Substitutions in a nanobody designed against an archaeal DUF3795 protein

The target was a DUF3795 domain-containing protein from Archaea, possibly a single domain of a longer chain. The site spanned helices and loops and offered several aromatic side chains.

Target sequence: MKAPSVRMAACGLDCQTCSLRTFPFDSEAAEEALSWYRKQGWLEEGEGVEEAVVKGLYCKGCHGPRNEHWSPDCWILACCVDARNLDTCTECREFPCKRLLDWSEGNEAYSQALRNLHSISKDFAGREY

Starting nanobody (VHH, 124 residues): QVQLVESGGGLVQAGDSLRLACAASGITGDIADMGWFRQAPGKEREYIARIMVRNDAAYYADSVKGRYTISRDNAKNTAYLQMNSLKPEDTANYYCAAQDAASMMYFSDPWDYWGQGTQVTVSS

Modelled complex:
């Protein structure tokens, strides 16, 4: 049985260490996330992890339930995960496709996501058949 | 380049209603939240409302609860702020803001994109 814990998002964002995903399970991540949510005014001082989850201030990643994803209308999620049933875009025969390249130039976080995908592709070079 | 453009501001009388719109264009990523802020002369910018794209959940600052309603139209990439029972203290420049979905990973400033603002003036 393959574990469902793909740490990287389908698009290459680093979900392994992301407090938005981990704060319900990790007390250090919870401290960070709750403090930040309160600073934004999204959470009251007496509210904790349970209240944050009820308010939707979490993400279960690209392979969790769609209604528990931070961006459920994400086109990469629709293409890579829903239509093609892939873990990440590196598994697509068109990788890196033009739409993904254009998307990656939209901001530094997306540029870093693409670099993360390339890193995974390089790490699996010996696994290509 | 993402751009947010507010419209609908103006001069109204106390007790009146006004509807602001914020149209987003140039989007290449995903917008996860949209929100409204205001800044009265001599005061710091104040958060007033946000709406989550994921489930349309809306949240409001206490100063506007019951009087303001935030909504959005996903097909038009537009957020709306319906303001009812306006008071002179609601006079401010109103700003739309939006969160790129990736920004939450870094707990940086969640509002990546800002409009230029639209003035609302409520006379007594």
């Amino acid at each position: 049985m393959k574990a469902p814990s793909v740490r990287m998002a389908a698009c290459g964002l680093d979900c392994q260490t992301c407090s938005l995903r981990t704060f319900p399970f990790d007390s250090e991540a919870a401290e960070e996330a709750l403090s930040w949510y309160r600073k934004q005014g999204w959470l009251e001082e007496g509210e904790g992890v349970e209240e944050a989850v009820v308010k939707g201030l979490y993400c279960k990643g690209c392979h969790g339930p769609r209604n528990e994803h931070w961006s459920p209308d994400c086109w990469i999620l629709a293409c890579c995960v829903d239509a093609r049933n892939l873990d990440t875009c590196t598994e697509c025969r068109e990788f890196p496709c033009k739409r993904l390249l254009d998307w990656s130039e939209g901001n530094e976080a997306y540029s870093q996501a693409l670099r993360n995908l390339h890193s995974i592709s390089k790490d699996f070079a010996g696994r290509e058949y | 380049q993402v751009q947010l453009v507010e419209s609908g501001g103006g001069l109204v009388q106390a007790g009146d209603s006004l509807r602001l719109a914020c149209a987003a264009s140039g989007i290449t990523g995903d917008i996860a939240d949209m929100g409204w802020f205001r800044q009265a002369p001599g005061k710091e910018r104040e958060y007033i409302a946000r709406i989550m794209v994921r489930n349309d959940a809306a949240y409001y600052a206490d100063s506007v609860k019951g009087r303001y309603t935030i909504s959005r139209d996903n097909a038009k990439n537009t957020a709306y702020l319906q303001m009812n029972s306006l008071k002179p203290e609601d006079t401010a420049n109103y700003y739309c803001a939006a969160q790129d979905a990736a920004s939450m990973m870094y707990f940086s400033d969640p509002w990546d994109y800002w409009g230029q603002g639209t003035q609302v003036t409520v006379s007594s």

Numbering is sequential along each chain and follows no antibody scheme. Initially, the binder's CDR3 lay against target L13, C18, W36, W42 and Y110, CDR2 reached the target loops around G56 and W70, and CDR1 met target W70, S71 and C74. All structures and outcomes were computed, and none was confirmed by experiment. Every substitution was made in the binder, on the running best.

Variant 1. R54Y with D100P was predicted to be a heavy loss for binding. In CDR2, R54 had hydrogen-bonded to target G56, Y58 and N67, while D100 in CDR3 had bonded to target N107 and Y110. Tyrosine cannot reproduce arginine's array of donors, and proline lacks aspartate's carboxylate. The variant could not be placed reliably, and neither substitution could be singled out.

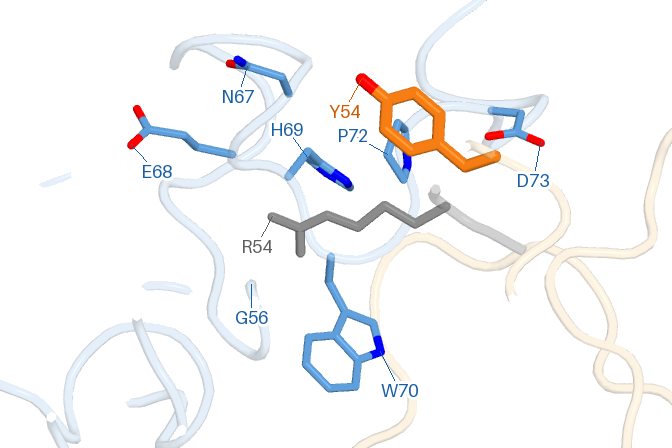
R54Y near target G56, N67 and W70, with the old side chain gray, the new one orange and target residues blue. These views use one predicted model apiece and draw its polar contacts as dashes; only those that persist from model to model count as bonds in the text.

Variant 2. Against the running best, R54I alone was predicted to give a poorer binder. No dependable pose emerged. Isoleucine cannot make arginine's side-chain hydrogen bonds, and in this background it apparently offered too little in exchange.

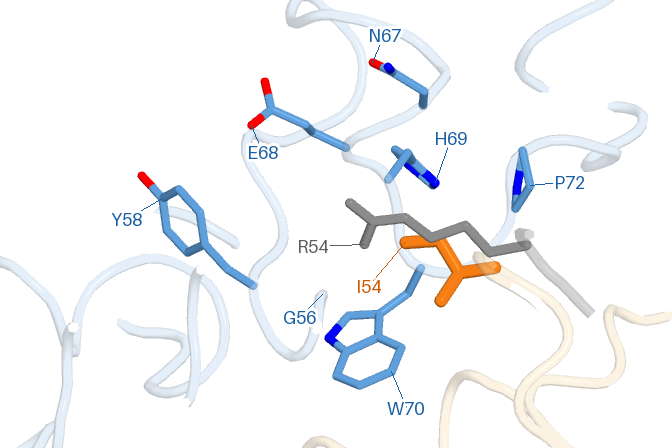
R54I near target G56, Y58, N67 and W70.

Variant 3. With Y113D, predicted affinity decreased. Neither residue at this CDR3 position held a steady target contact. Elsewhere, binder R50 gained a hydrogen bond to target Q40, while A32 and R54 lost contact with target W70 and E68, respectively. The effect was presumably indirect, perhaps through the shape of CDR3.

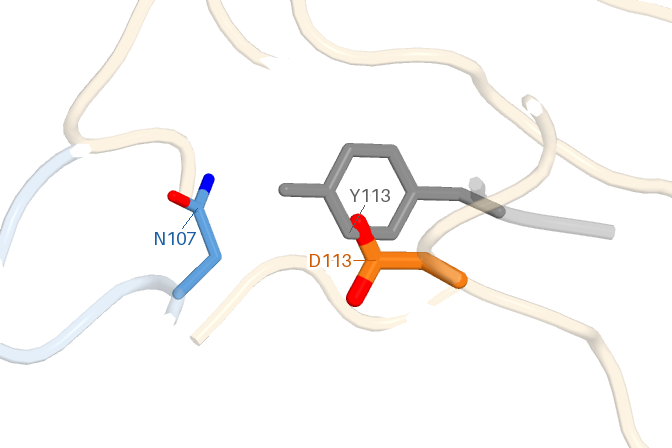
Y113D shown with target N107.

Variant 4. When M104I and M105L were made together in CDR3, the binder was expected to bind worse. M104 had nestled among target L20, W36, Y37, W42 and W70, whereas isoleucine missed Y37 and W42. L105 kept target L13 but lost C18. Long, flexible methionines may fit these surfaces better than branched residues, although the two changes were not separated.

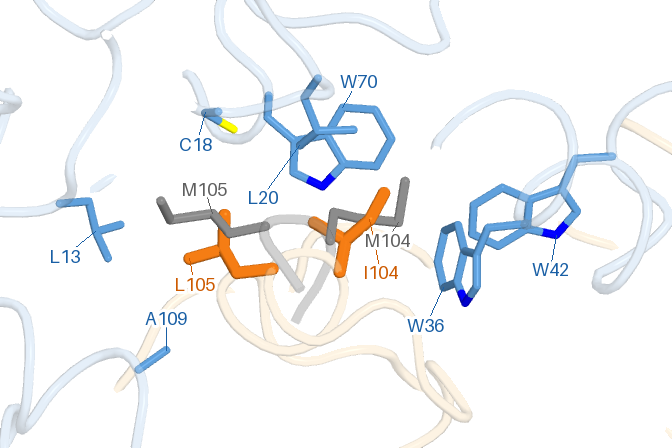
M104I and M105L among target L13, C18, L20, W36, W42 and W70.

Variant 5. Predicted affinity improved after M52L with A101L, and this became the running best. In CDR2, L52 exchanged methionine's contact with target G56 for W42 while retaining W70. In CDR3, L101 rested against target W70, which alanine had only grazed. Binder A32 also traded its packing against W70 for a backbone hydrogen bond. Fuller nonpolar coverage of the tryptophans was a plausible cause, with the credit belonging to the pair.

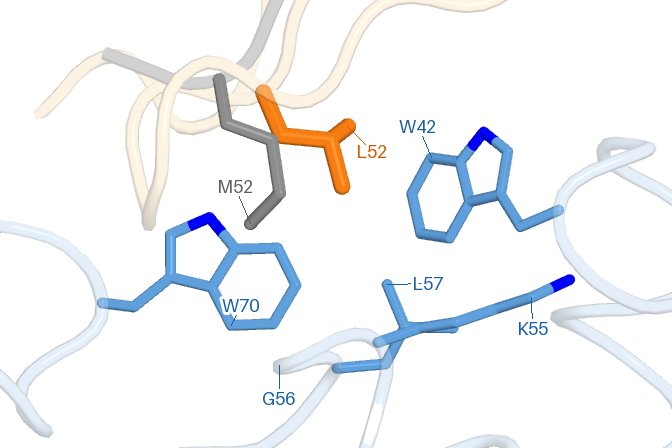
M52L near target W42, G56 and W70.

Variant 6. Put simply, R50S with Y59Q was predicted to make the binder stick far less tightly. Both original CDR2 residues had leaned on target W42, and R50 had also hydrogen-bonded to target Q40. Smaller polar side chains would probably leave that ring less covered, but the model found no trustworthy arrangement to show this.

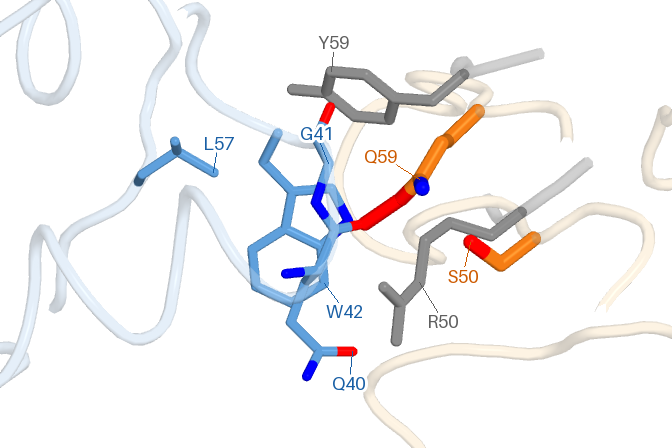
R50S and Y59Q near target Q40, W42 and L57.

Variant 7. R54I, now on the background carrying L52 and L101, was a predicted win for binding and was carried forward. Arginine's hydrogen bonds gave way to nonpolar contact with target H69 and W70. Binder I31 gained a backbone hydrogen bond to target S71, V53 met target P72, and framework R72 formed a salt bridge with target D73. The reversal from variant 2 suggested that the leucines had secured the region enough to make arginine's bonds dispensable.

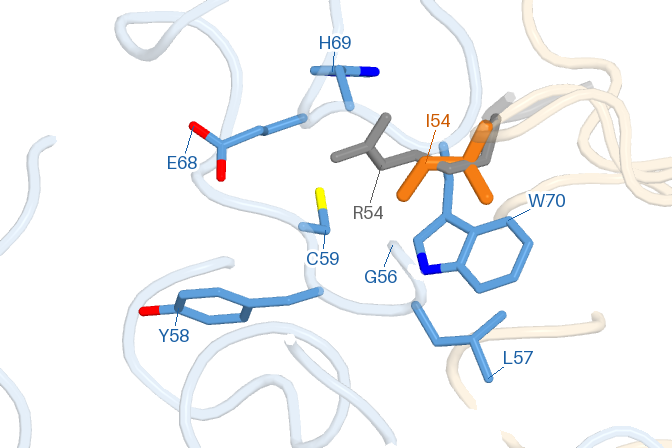
R54I near target Y58, C59, H69 and W70.

Variant 8. Against the running best, T28R with I54T was predicted to leave a weaker binder. In CDR1, T28 had only brushed target W75 and W103, whereas R28 made a backbone hydrogen bond to W75 and touched D102. T54 kept contact with target W70 and hydrogen-bonded to the backbone of H69 and W70, but no longer packed against H69. The added bonds may not have repaid the lost nonpolar surface, though either substitution could have been responsible.

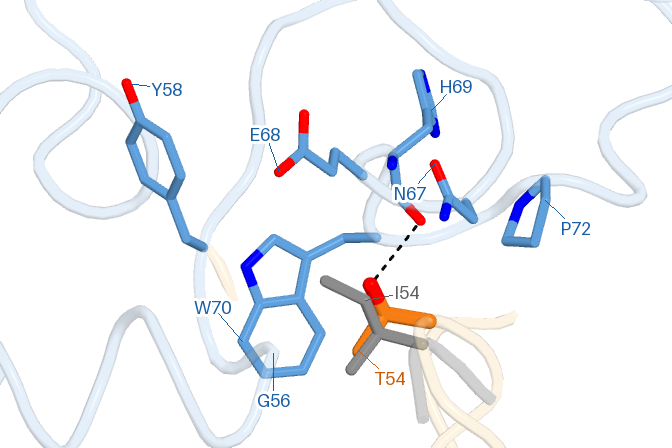
I54T near target E68, H69 and W70.

Variant 9. With V53L, predicted affinity increased, giving a new running best. Both valine and leucine at this CDR2 position lay against target P72, and no contacts changed elsewhere. The contacts therefore did not explain the gain, although the longer leucine may have covered the proline ring more fully.

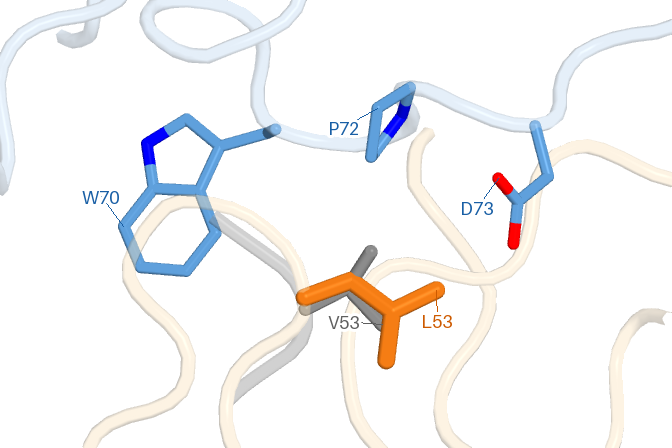
V53L beside target W70, P72 and D73.

Variant 10. Once L52D and F107N were made, the binder was expected to bind far worse. L52 had bridged target W42 and W70, and F107 in CDR3 had sat among target S19, L20, E32, A33 and W36. The variant's position on the target was uncertain. Burying a charge and an amide in place of two hydrophobic groups was probably costly, in unknown proportions.

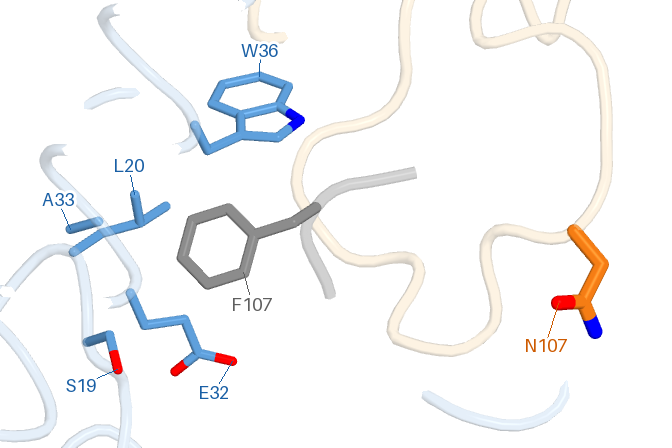
F107N near target S19, L20, E32, A33 and W36, with the variant overlaid on the earlier design's pose.

Variant 11. Predicted affinity after L101Y was essentially unchanged, and leucine was retained. Tyrosine kept target W70 and additionally reached L13 and S71. However, binder M104 lost target L20 and W36, and F107 lost its backbone hydrogen bond to W36. The larger ring may have gained its contacts at its neighbors' expense.

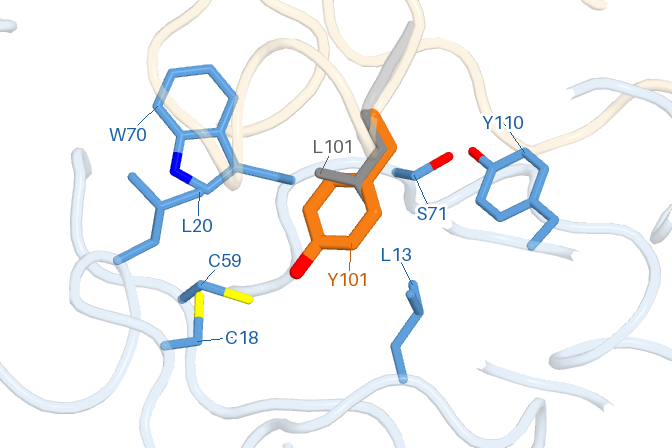
L101Y near target L13, W70, S71 and Y110.

Variant 12. In short, L53H was predicted to loosen the binder's hold greatly. Leucine had rested on target P72, whereas the histidine variant yielded no credible pose. Together with variant 9, this suggested that the proline suited an aliphatic partner better than a polar ring.

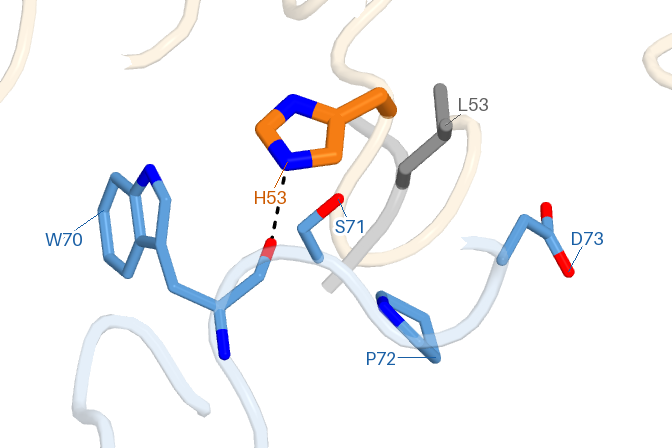
L53H near target W70, S71, P72 and D73.

Variant 13. S108I with D109E in CDR3 was about neutral for predicted binding and was not kept. Isoleucine, like serine, only skimmed target W36, and glutamate preserved aspartate's salt bridge with target K39. Either acid apparently reached the flexible lysine.

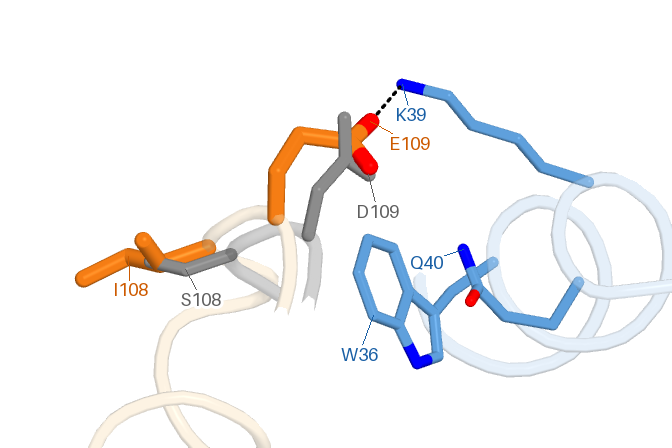
S108I and D109E near target W36, K39 and Q40.

Variant 14. Compared with the running best, N55Y was predicted to give a poorer binder. In CDR2, asparagine had hydrogen-bonded to the backbone of target K55 and touched G56. Tyrosine kept G56 and added contacts and hydrogen bonds with target N67 and E68, but gave up the K55 bond. Binder F107 also lost its bond to target W36. The lost bonds may have mattered more than the new ones.

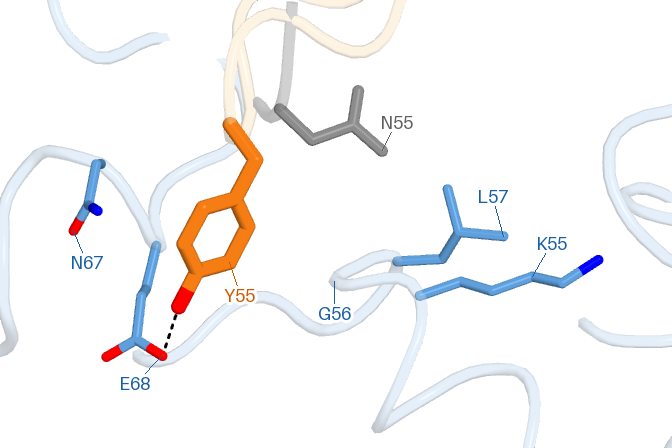
N55Y near target K55, G56, N67 and E68.

Variant 15. With G29N, predicted affinity roughly matched the running best, which was retained. This CDR1 position stayed peripheral, with glycine skirting target W103 and Y110 and asparagine skirting D73, C74 and W75. Binder I27 shifted from target D102 to R99 and T28 met target W103, while L101 lost target W70 and M104 lost target L20. These changes seemed to balance.

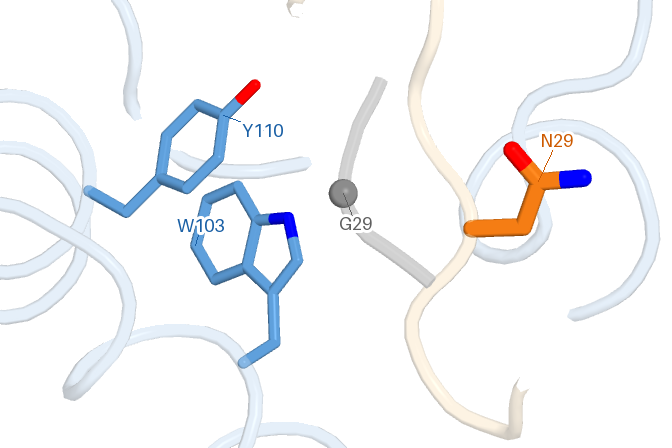
G29N shown with target W103 and Y110.

The best design overall was variant 9, carrying M52L, V53L, R54I and A101L. It was predicted to bind far better than the start, with moderate confidence in the modelled interface.

Final sequence: QVQLVESGGGLVQAGDSLRLACAASGITGDIADMGWFRQAPGKEREYIARILLINDAAYYADSVKGRYTISRDNAKNTAYLQMNSLKPEDTANYYCAAQDLASMMYFSDPWDYWGQGTQVTVSS

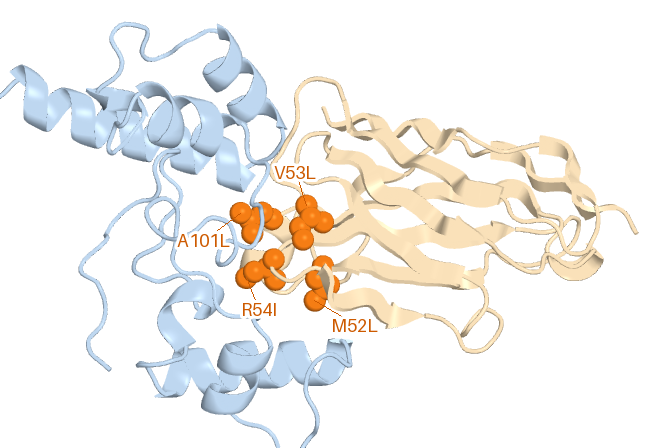
The whole final complex, with the target pale blue, the binder pale orange and side chains differing from the start as orange spheres.

The predictions favored a binder that covered the target's tryptophans and adjacent loops with nonpolar side chains. In CDR2, this meant L52 across target W42 and W70, L53 on target P72, and I54 against target Y58, C59 and E68 to W70, with I54 favored only once L52 and L101 were present. In CDR3, it meant leucine or tyrosine at 101 against target W70, methionines at 104 and 105 reaching target W36, W42, L13 and C18, and an aromatic F107 beside target L20 and W36. Polar support came from binder R50 to target Q40, N55 to the target K55 backbone, R72 to target D73, D100 to target Y110, and either acid at 109 to target K39.

The predictions argued against histidine at binder position 53, tyrosine at 55 and aspartate at 113. They also disfavored, as pairs, polar residues at 52 and 107, smaller residues at 50 and 59, branched residues at 104 and 105, R54Y with D100P, and T28R with I54T. Added contacts alone did not ensure better predicted binding, and a substitution's value could depend on those already in place.